Scientist: The target is a bacterial regulatory protein of the TetR family, from Streptomyces: MHWSPSLTEAGVGPGTLYRHFPTREALLAAVLQTRSEELVARRADIAQLSDPSEALRQWLRAMEEYFSAFSGLPEPLMTAAKAQEPDNPLTLPCDTLIATTDEYVRAAQLAGHVRPSVKGYDLFLAAIAVAWISGTGATEEESLGRLRMLVESGYRERDDEA

The starting minibinder is: GIRRLKVTVKDKKGKEFTLDNFEVPEGIEIDEKILEEAIVEAIEGQERGESIADILMKVKERLKEETDDPDEIRAIINIVIKALYEIKKQ

Co-folded model of the target and the binder:
């Protein structure tokens, strides 16, 4: 089986690290790998956008949806992202998602849309937080929308017009 | 080589799901009864609100009792993950 160099390769290759699924993290990495094609497709759609602010916004939504696909995904991802242990099969997928987010942040910063102090890691965490709340099922979509707007207000660069 | 697999399962309410577009590397043999039972067990766990890690650990432990083939276990786990996602989208 051939894999394209992508988020899929950064996660888990077929038939190697996860043949026996020795840990819960290995099973969660398989969950992320199985869904990676949808995230790659979403990223290709985002690449059609000419506005770096909109591209970043759409990428944050794509990550939120990716993290909220199943109950129990956000917390182990946050733990793996913080610890960055090389033997944790979630480390590389998290590092890849953070690096990808940083690319969108830098593009929007170059366009003057995003504050220079914002890091991809910050918005990766924000996407996990929204996904975690969304996954509870207890929060209305309108309230989640307002939460996303609060996050956006925090990262947008203020200009003289604001 | 890749072959495609189609599976029909029922949830505990009798609702039938036809799940297709599963891709399995050629040379990996999957016992369809074991696969169906794994998918049903996973659906029941999702309906109980179990976390995906808990669901898949239970499925893995059951599969280890049914087969010694690690390639079959891996293939079934990947199919189960896709099946749960497809059902959740509905």
């Amino acid at each position: 089986m051939h894999w394209s160099p992508s988020l899929t390769e950064a996660g888990v290759g077929p038939g190697t690290l996860y043949r026996h699924f020795p840990t819960r993290e290995a099973l969660l990495a398989a969950v992320l790998q199985t869904r990676s094609e949808e995230l790659v497709a979403r990223r290709a759609d985002i690449a059609q956008l000419s506005d770096p602010s909109e591209a970043l916004r759409q990428w944050l939504r794509a990550m939120e949806e990716y993290f909220s696909a199943f109950s129990g995904l956000p917390e182990p991802l946050m733990t793996a992202a913080k610890a960055q242990e090389p033997d944790n099969p979630l480390t590389l997928p998290c590092d890849t998602l953070i690096a990808t987010t940083d690319e969108y942040v830098r593009a929007a910063q170059l366009a003057g849309h995003v504050r220079p102090s914002v890091k991809g890691y910050d918005l990766f965490l924000a996407a996990i937080a929204v996904a975690w709340i969304s996954g509870t099922g207890a929060t209305e979509e309108e309230s989640l929308g307002r939460l996303r707007m609060l996050v956006e207000s925090g990262y947008r660069e203020r200009d003289d017009e604001a | 080589g890749i072959r495609r697999l189609k599976v029909t399962v029922k949830d505990k309410k009798g609702k039938e799901f036809t799940l297709d577009n599963f891709e399995v590397p050629e040379g990996i043999e999957i016992d369809e009864k074991i696969l169906e039972e794994a998918i049903v067990e996973a659906i029941e766990g999702q309906e109980r609100g179990e976390s995906i890690a808990d669901i898949l650990m239970k499925v893995k432990e059951r599969l280890k009792e049914e087969t010694d083939d690690p390639d079959e276990i891996r293939a079934i786990i990947n199919i189960v993950i896709k099946a749960l996602y497809e059902i959740k989208k509905q």

Colleague: Every structure and binding effect we discuss is computed, and none is measured.

Scientist: Is binding better after the binder substitution Asn78Leu, or not?

Colleague: Better, the prediction says, so this variant becomes the incumbent. On helix 3, both side chains only graze target Ala30 and Thr34. Leucine may suit that partly nonpolar surface, but the contacts don't explain the gain.

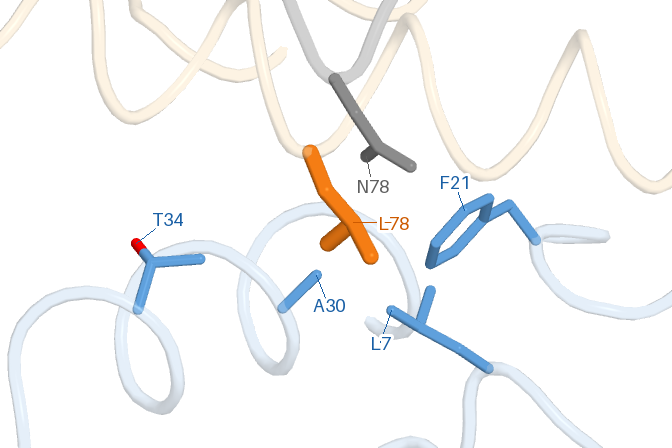
Asn78Leu near target Phe21, Ala30 and Thr34, with the old side chain gray, the new one orange and target residues blue. Throughout, dashed lines are the polar contacts of just the one model drawn; only those that persist from model to model count as bonds in the text.

Scientist: Does binding get worse or better with Ser51Phe/Leu84Met/Lys89Leu?

Colleague: Neither, by prediction, so the incumbent stays. In a binder loop, Phe51 rests against target Ser71 and Gly72, which serine only brushed. On helix 3, Met84 meets target Phe70 as leucine did, and position 89 stays off the interface.

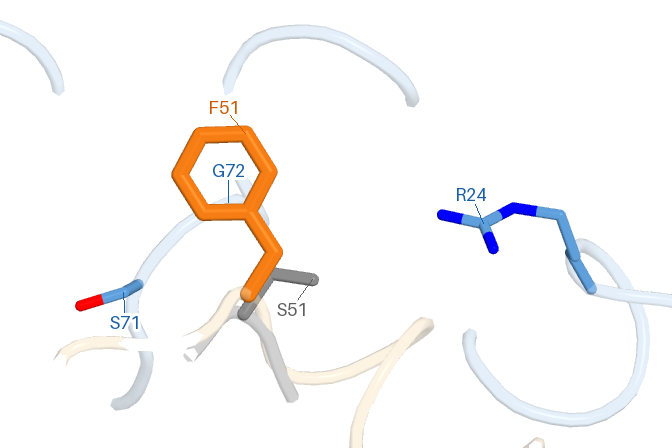
Ser51Phe beside target Arg24, Ser71 and Gly72.

Scientist: Does Lys60Tyr leave affinity intact?

Colleague: Yes, predicted affinity is about the same, and the incumbent keeps lysine. Both helix 2 residues lie against target Phe21 and hydrogen-bond to its backbone, so tyrosine seems to do the same job.

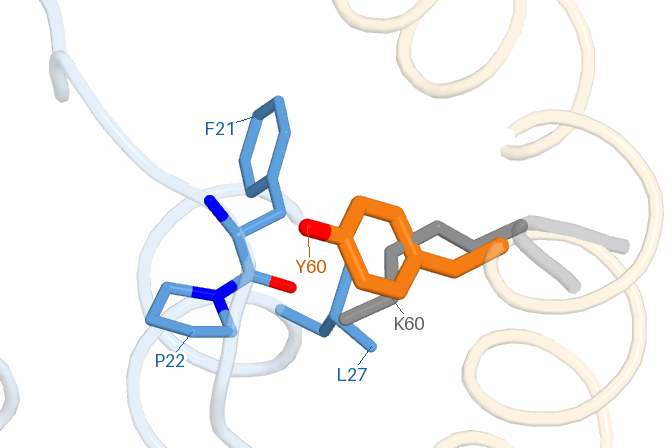
Lys60Tyr with target Phe21, Pro22 and Leu27.

Scientist: Is Ile52Thr/Leu56Phe an improvement or a regression over the incumbent?

Colleague: A large predicted regression, with no reliable placement of the binder. On the incumbent's helix 2, Ile52 sits against target Phe70 and Leu73 and shares a backbone hydrogen bond with Ser71, while binder Leu56 meets target Leu27. Polar threonine or bulky phenylalanine could spoil this hydrophobic fit, but their effects aren't separated.

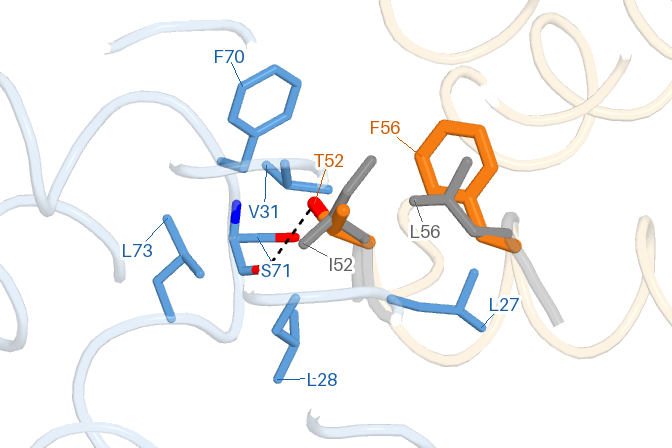
Ile52Thr/Leu56Phe among target Leu27, Phe70, Ser71 and Leu73.

Scientist: Would Glu50Tyr/Ile81Leu be expected to raise or lower binding?

Colleague: Lower it sharply, and the modelled binding position becomes uncertain. The binder's loop residue Glu50 only skims target Ser71, whereas Ile81 on helix 3 nestles among target Ala30, Val31, Thr34 and Phe70. Leucine's different branching may fit poorly there, though the tyrosine could also matter.

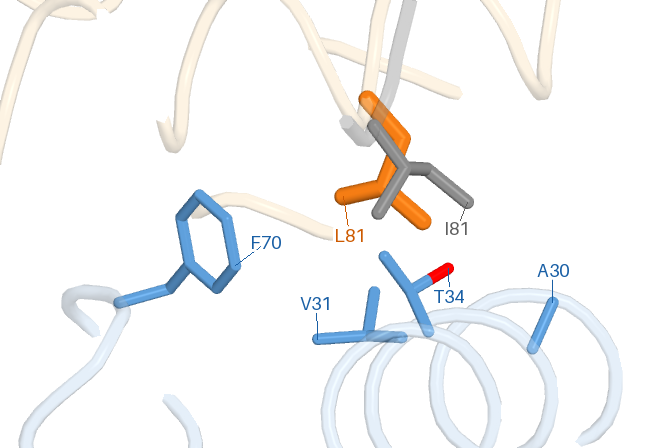
Ile81Leu with target Ala30, Val31, Thr34 and Phe70.

Scientist: Is binding better after Arg74Ala, or not?

Colleague: No, it's predicted to be worse. Arginine on helix 3 lies against target Phe21, which alanine hardly reaches, so the lost coverage may be the cost. Binder Leu78 picks up contact with that ring, while binder Tyr85 loses target Ala69.

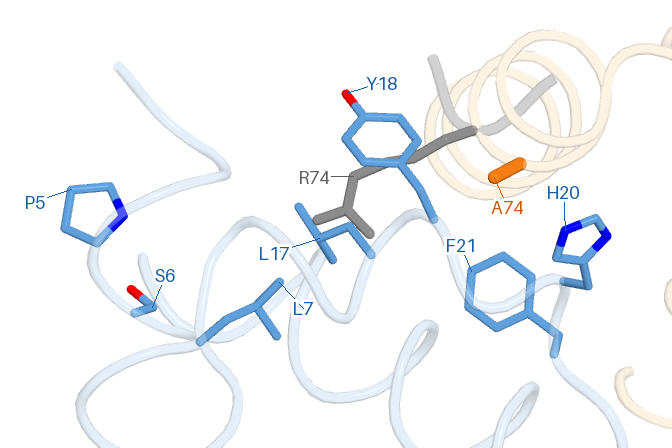
Arg74Ala near target His20 and Phe21.

Scientist: Does binding get worse or better with Asp31Asn/Ser51Lys/Ala53Ser?

Colleague: Worse, as computed. Ser53 on helix 2 keeps alanine's contacts with target Arg24 and Leu28 and even adds a hydrogen bond to the arginine. Binder Lys51 leans on target Gly72, and loop position 31 stays clear of the target. Placing lysine's positive charge near Arg24 may hurt, but that is an inference.

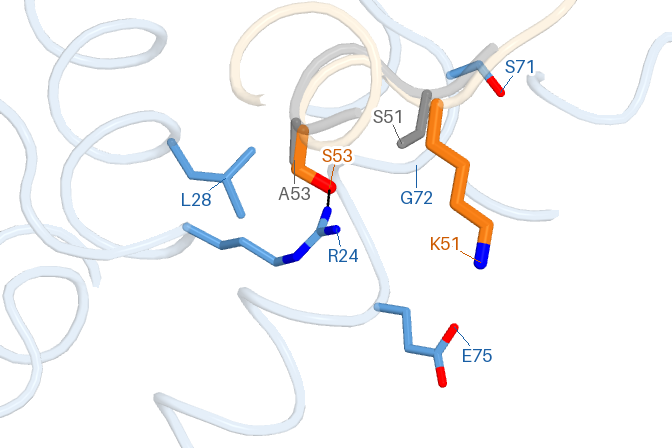
Ser51Lys/Ala53Ser with target Arg24, Leu28 and Gly72.

Scientist: Does Met57His/Ile81Gln/Lys88Ser leave affinity intact?

Colleague: No, predicted affinity drops steeply, and no dependable complex emerges. In the incumbent, Met57 on helix 2 covers target Arg24 and Leu27, Ile81 fills the patch around target Val31, and Lys88 on helix 3 touches target Ala69. More polar or shorter replacements plausibly weaken this packing, though none can be blamed alone.

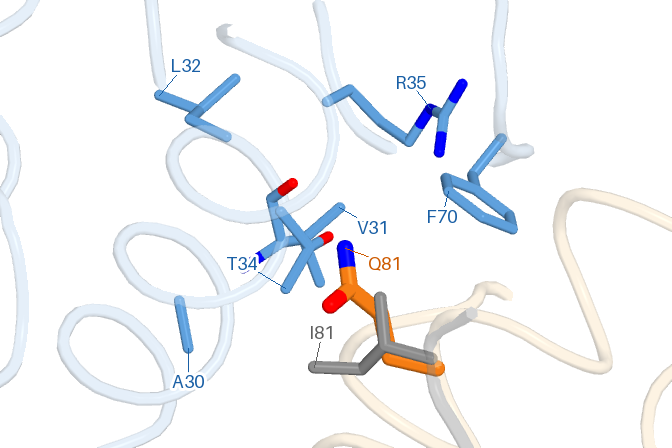
Ile81Gln, laid onto the earlier design's pose, with target Ala30, Val31, Thr34 and Phe70.

Scientist: Is Lys60Trp/Lys64Val/Arg74His an improvement or a regression?

Colleague: Neither; it's predicted on par, so the incumbent stays. Binder Trp60 gives up the backbone hydrogen bond but spreads over target Phe21 and Pro22. Binder position 74 loses Phe21, and binder Ile77 loses both Phe21 and Leu27. Position 64 on helix 2 remains outside the interface. The broad tryptophan ring may offset the losses.

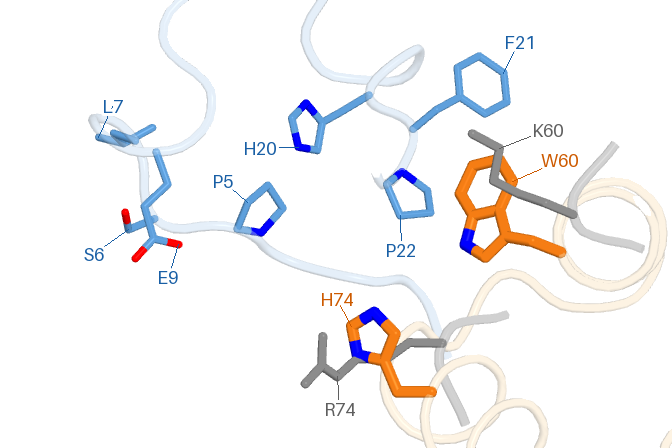
Lys60Trp/Arg74His around target His20, Phe21 and Pro22.

Scientist: Would Gly49Leu/Tyr85Arg/Lys88Leu be expected to raise or lower binding?

Colleague: Lower it greatly, by prediction. Tyr85 on helix 3 lies across target Arg35, Glu38, Ala69 and Phe70, hydrogen-bonding to Glu38. Arginine forms a salt bridge with Glu38, but abandons Ala69 and Phe70 and brings like charge close to Arg35, which may outweigh it. Binder position 88 shifts from target Ala69 to Phe70, and loop position 49 still just brushes target Ser71.

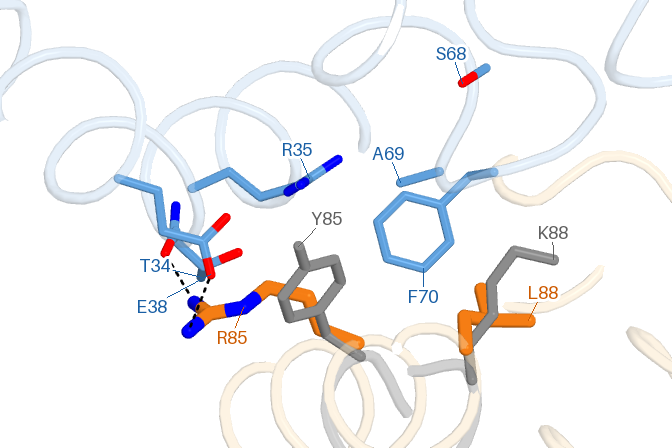
Tyr85Arg/Lys88Leu with target Arg35, Glu38, Ala69 and Phe70.

Scientist: Is binding better after Ala53Gly/Lys64Leu/Ala75Thr, or not?

Colleague: Better, yes, in the prediction, and these substitutions join Asn78Leu in the incumbent. Glycine gives up most of alanine's contact with target Arg24 and Leu28, while binder Ser51 gains a hydrogen bond to Arg24. Removing the methyl group may make room for that pairing. Binder positions 64 and 75 have no lasting target contact before or after, but could contribute indirectly.

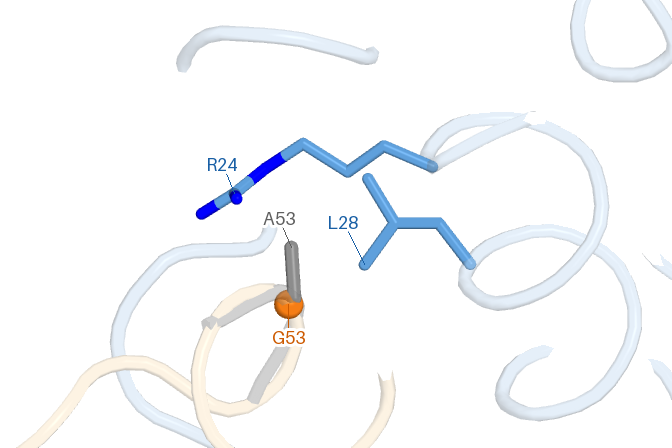
Ala53Gly beside target Arg24 and Leu28.

Scientist: Does binding get worse or better with Lys60Met?

Colleague: Far worse, as modelled, with no trustworthy bound arrangement. Methionine cannot donate lysine's hydrogen bond to the backbone of target Phe21. Tryptophan also lacked that bond and was tolerated alongside other substitutions, so the position may need either the bond or a broad ring.

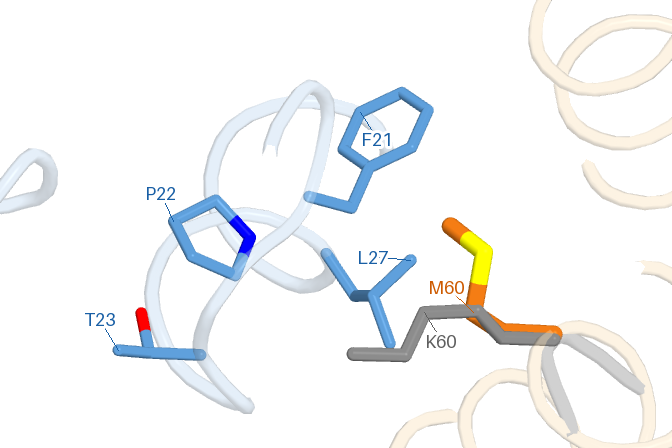
Lys60Met, laid onto the earlier design's pose, near target Phe21, Pro22 and Leu27.

Scientist: Does Gln46Leu/Ser51Asp leave affinity intact?

Colleague: Predicted affinity actually increases, making this the incumbent. Leu46 on helix 1 settles against target Phe70, which glutamine scarcely reached, and binder Asp51 turns serine's hydrogen bond with target Arg24 into a salt bridge. Either the nonpolar cover or the charge pairing could help. Binder Tyr85 also trades hydrogen bonds with target Arg35 and Glu38 for one to the Val31 backbone, gaining contact with Val31 and Thr34, while binder Lys88 leaves target Ala69.

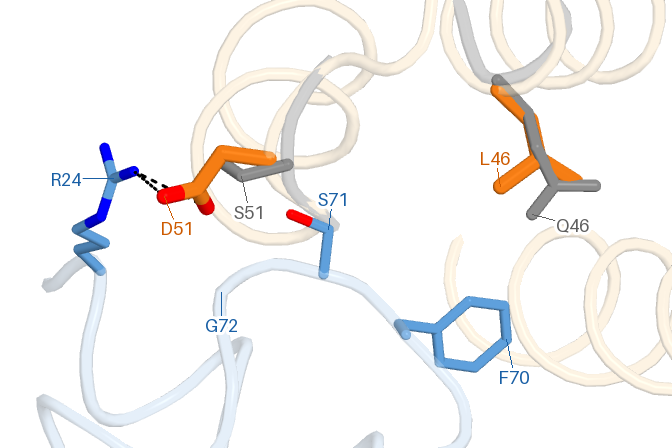
Gln46Leu/Ser51Asp with target Arg24 and Phe70.

Scientist: Is Asp51Leu/Gly53Trp/Met57Ile an improvement or a regression?

Colleague: A large regression, by prediction. Target Arg24 loses its salt bridges to binder Asp51 and Asp54, and binder Ile57 retains only a faint touch on target Leu27. Binder Trp53 reaches target Arg24, Leu28, Gly72 and Pro76, and binder Leu51 meets target Ser71, but added bulk apparently cannot replace the charge pairing and methionine's packing.

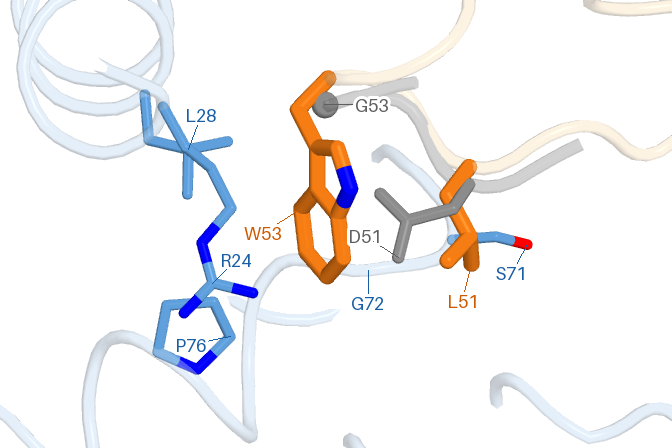
Asp51Leu/Gly53Trp among target Arg24, Leu28, Ser71, Gly72 and Pro76.

Scientist: Would Leu46Arg/Arg74Asp/Ile81Leu be expected to raise or lower binding?

Colleague: Lower it substantially, the prediction says. Binder Arg46 largely loses target Phe70, Leu81 loses target Thr34, and binder Tyr85 lets go of target Val31 and Phe70. Binder Asp74 keeps target Phe21 and adds Arg19 and a hydrogen bond to the His20 backbone. The lost packing probably outweighs those additions, though no substitution is isolated.

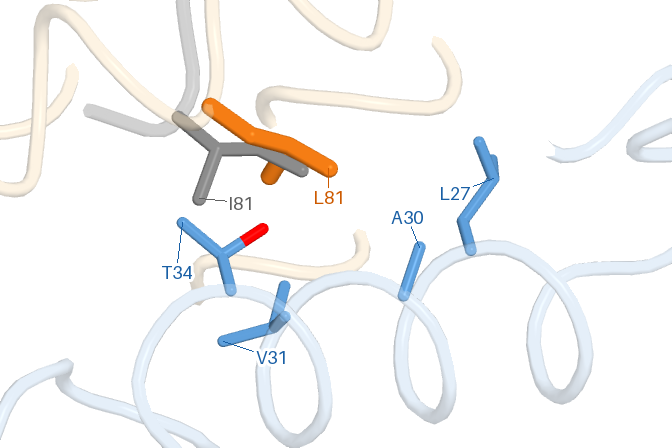
Ile81Leu with target Leu27, Ala30, Val31 and Thr34.

Scientist: Which design is best overall?

Colleague: The incumbent, carrying Gln46Leu/Ser51Asp/Ala53Gly/Lys64Leu/Ala75Thr/Asn78Leu. It is predicted to bind far better than the start, with a confidently modelled interface.

Its sequence is: GIRRLKVTVKDKKGKEFTLDNFEVPEGIEIDEKILEEAIVEAIEGLERGEDIGDILMKVKERLLEETDDPDEIRTIILIVIKALYEIKKQ

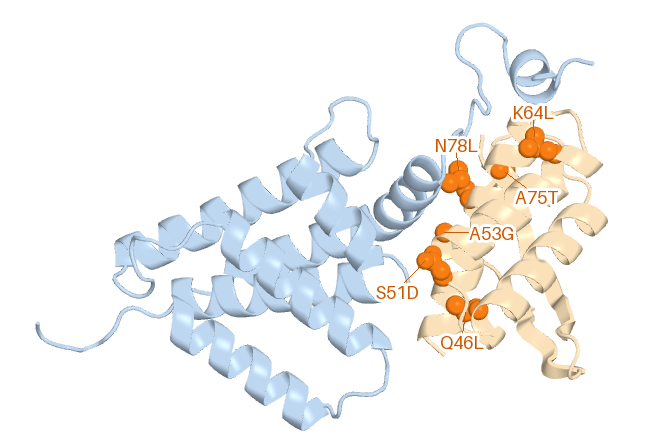
The whole final complex, with the target pale blue, the binder pale orange and side chains that differ from the start as orange spheres.

Scientist: What does this target want from a binder?

Colleague: The predictions favor hydrophobic cover for target Phe70, from binder Leu46, Ile52 and Leu84, and for target Leu27, from binder Leu56, Met57 and Ile77. Binder Ile81 and aromatic Tyr85 cover target Val31 and Thr34. At target Arg24, they favor acidic binder residues at 51 and 54, with tiny glycine at 53. At target Phe21, they favor binder Leu78, a long Arg74, and lysine or a large aromatic at 60.

They disfavor methionine at binder position 60 and alanine at 74, each tried alone. Less certainly, since the substitutions came in groups, they argue against positive charge at 46, 51 or 85, bulk at 53, and disturbing Ile52, Leu56, Met57 or Ile81, where even leucine appears only in variants predicted to bind far worse.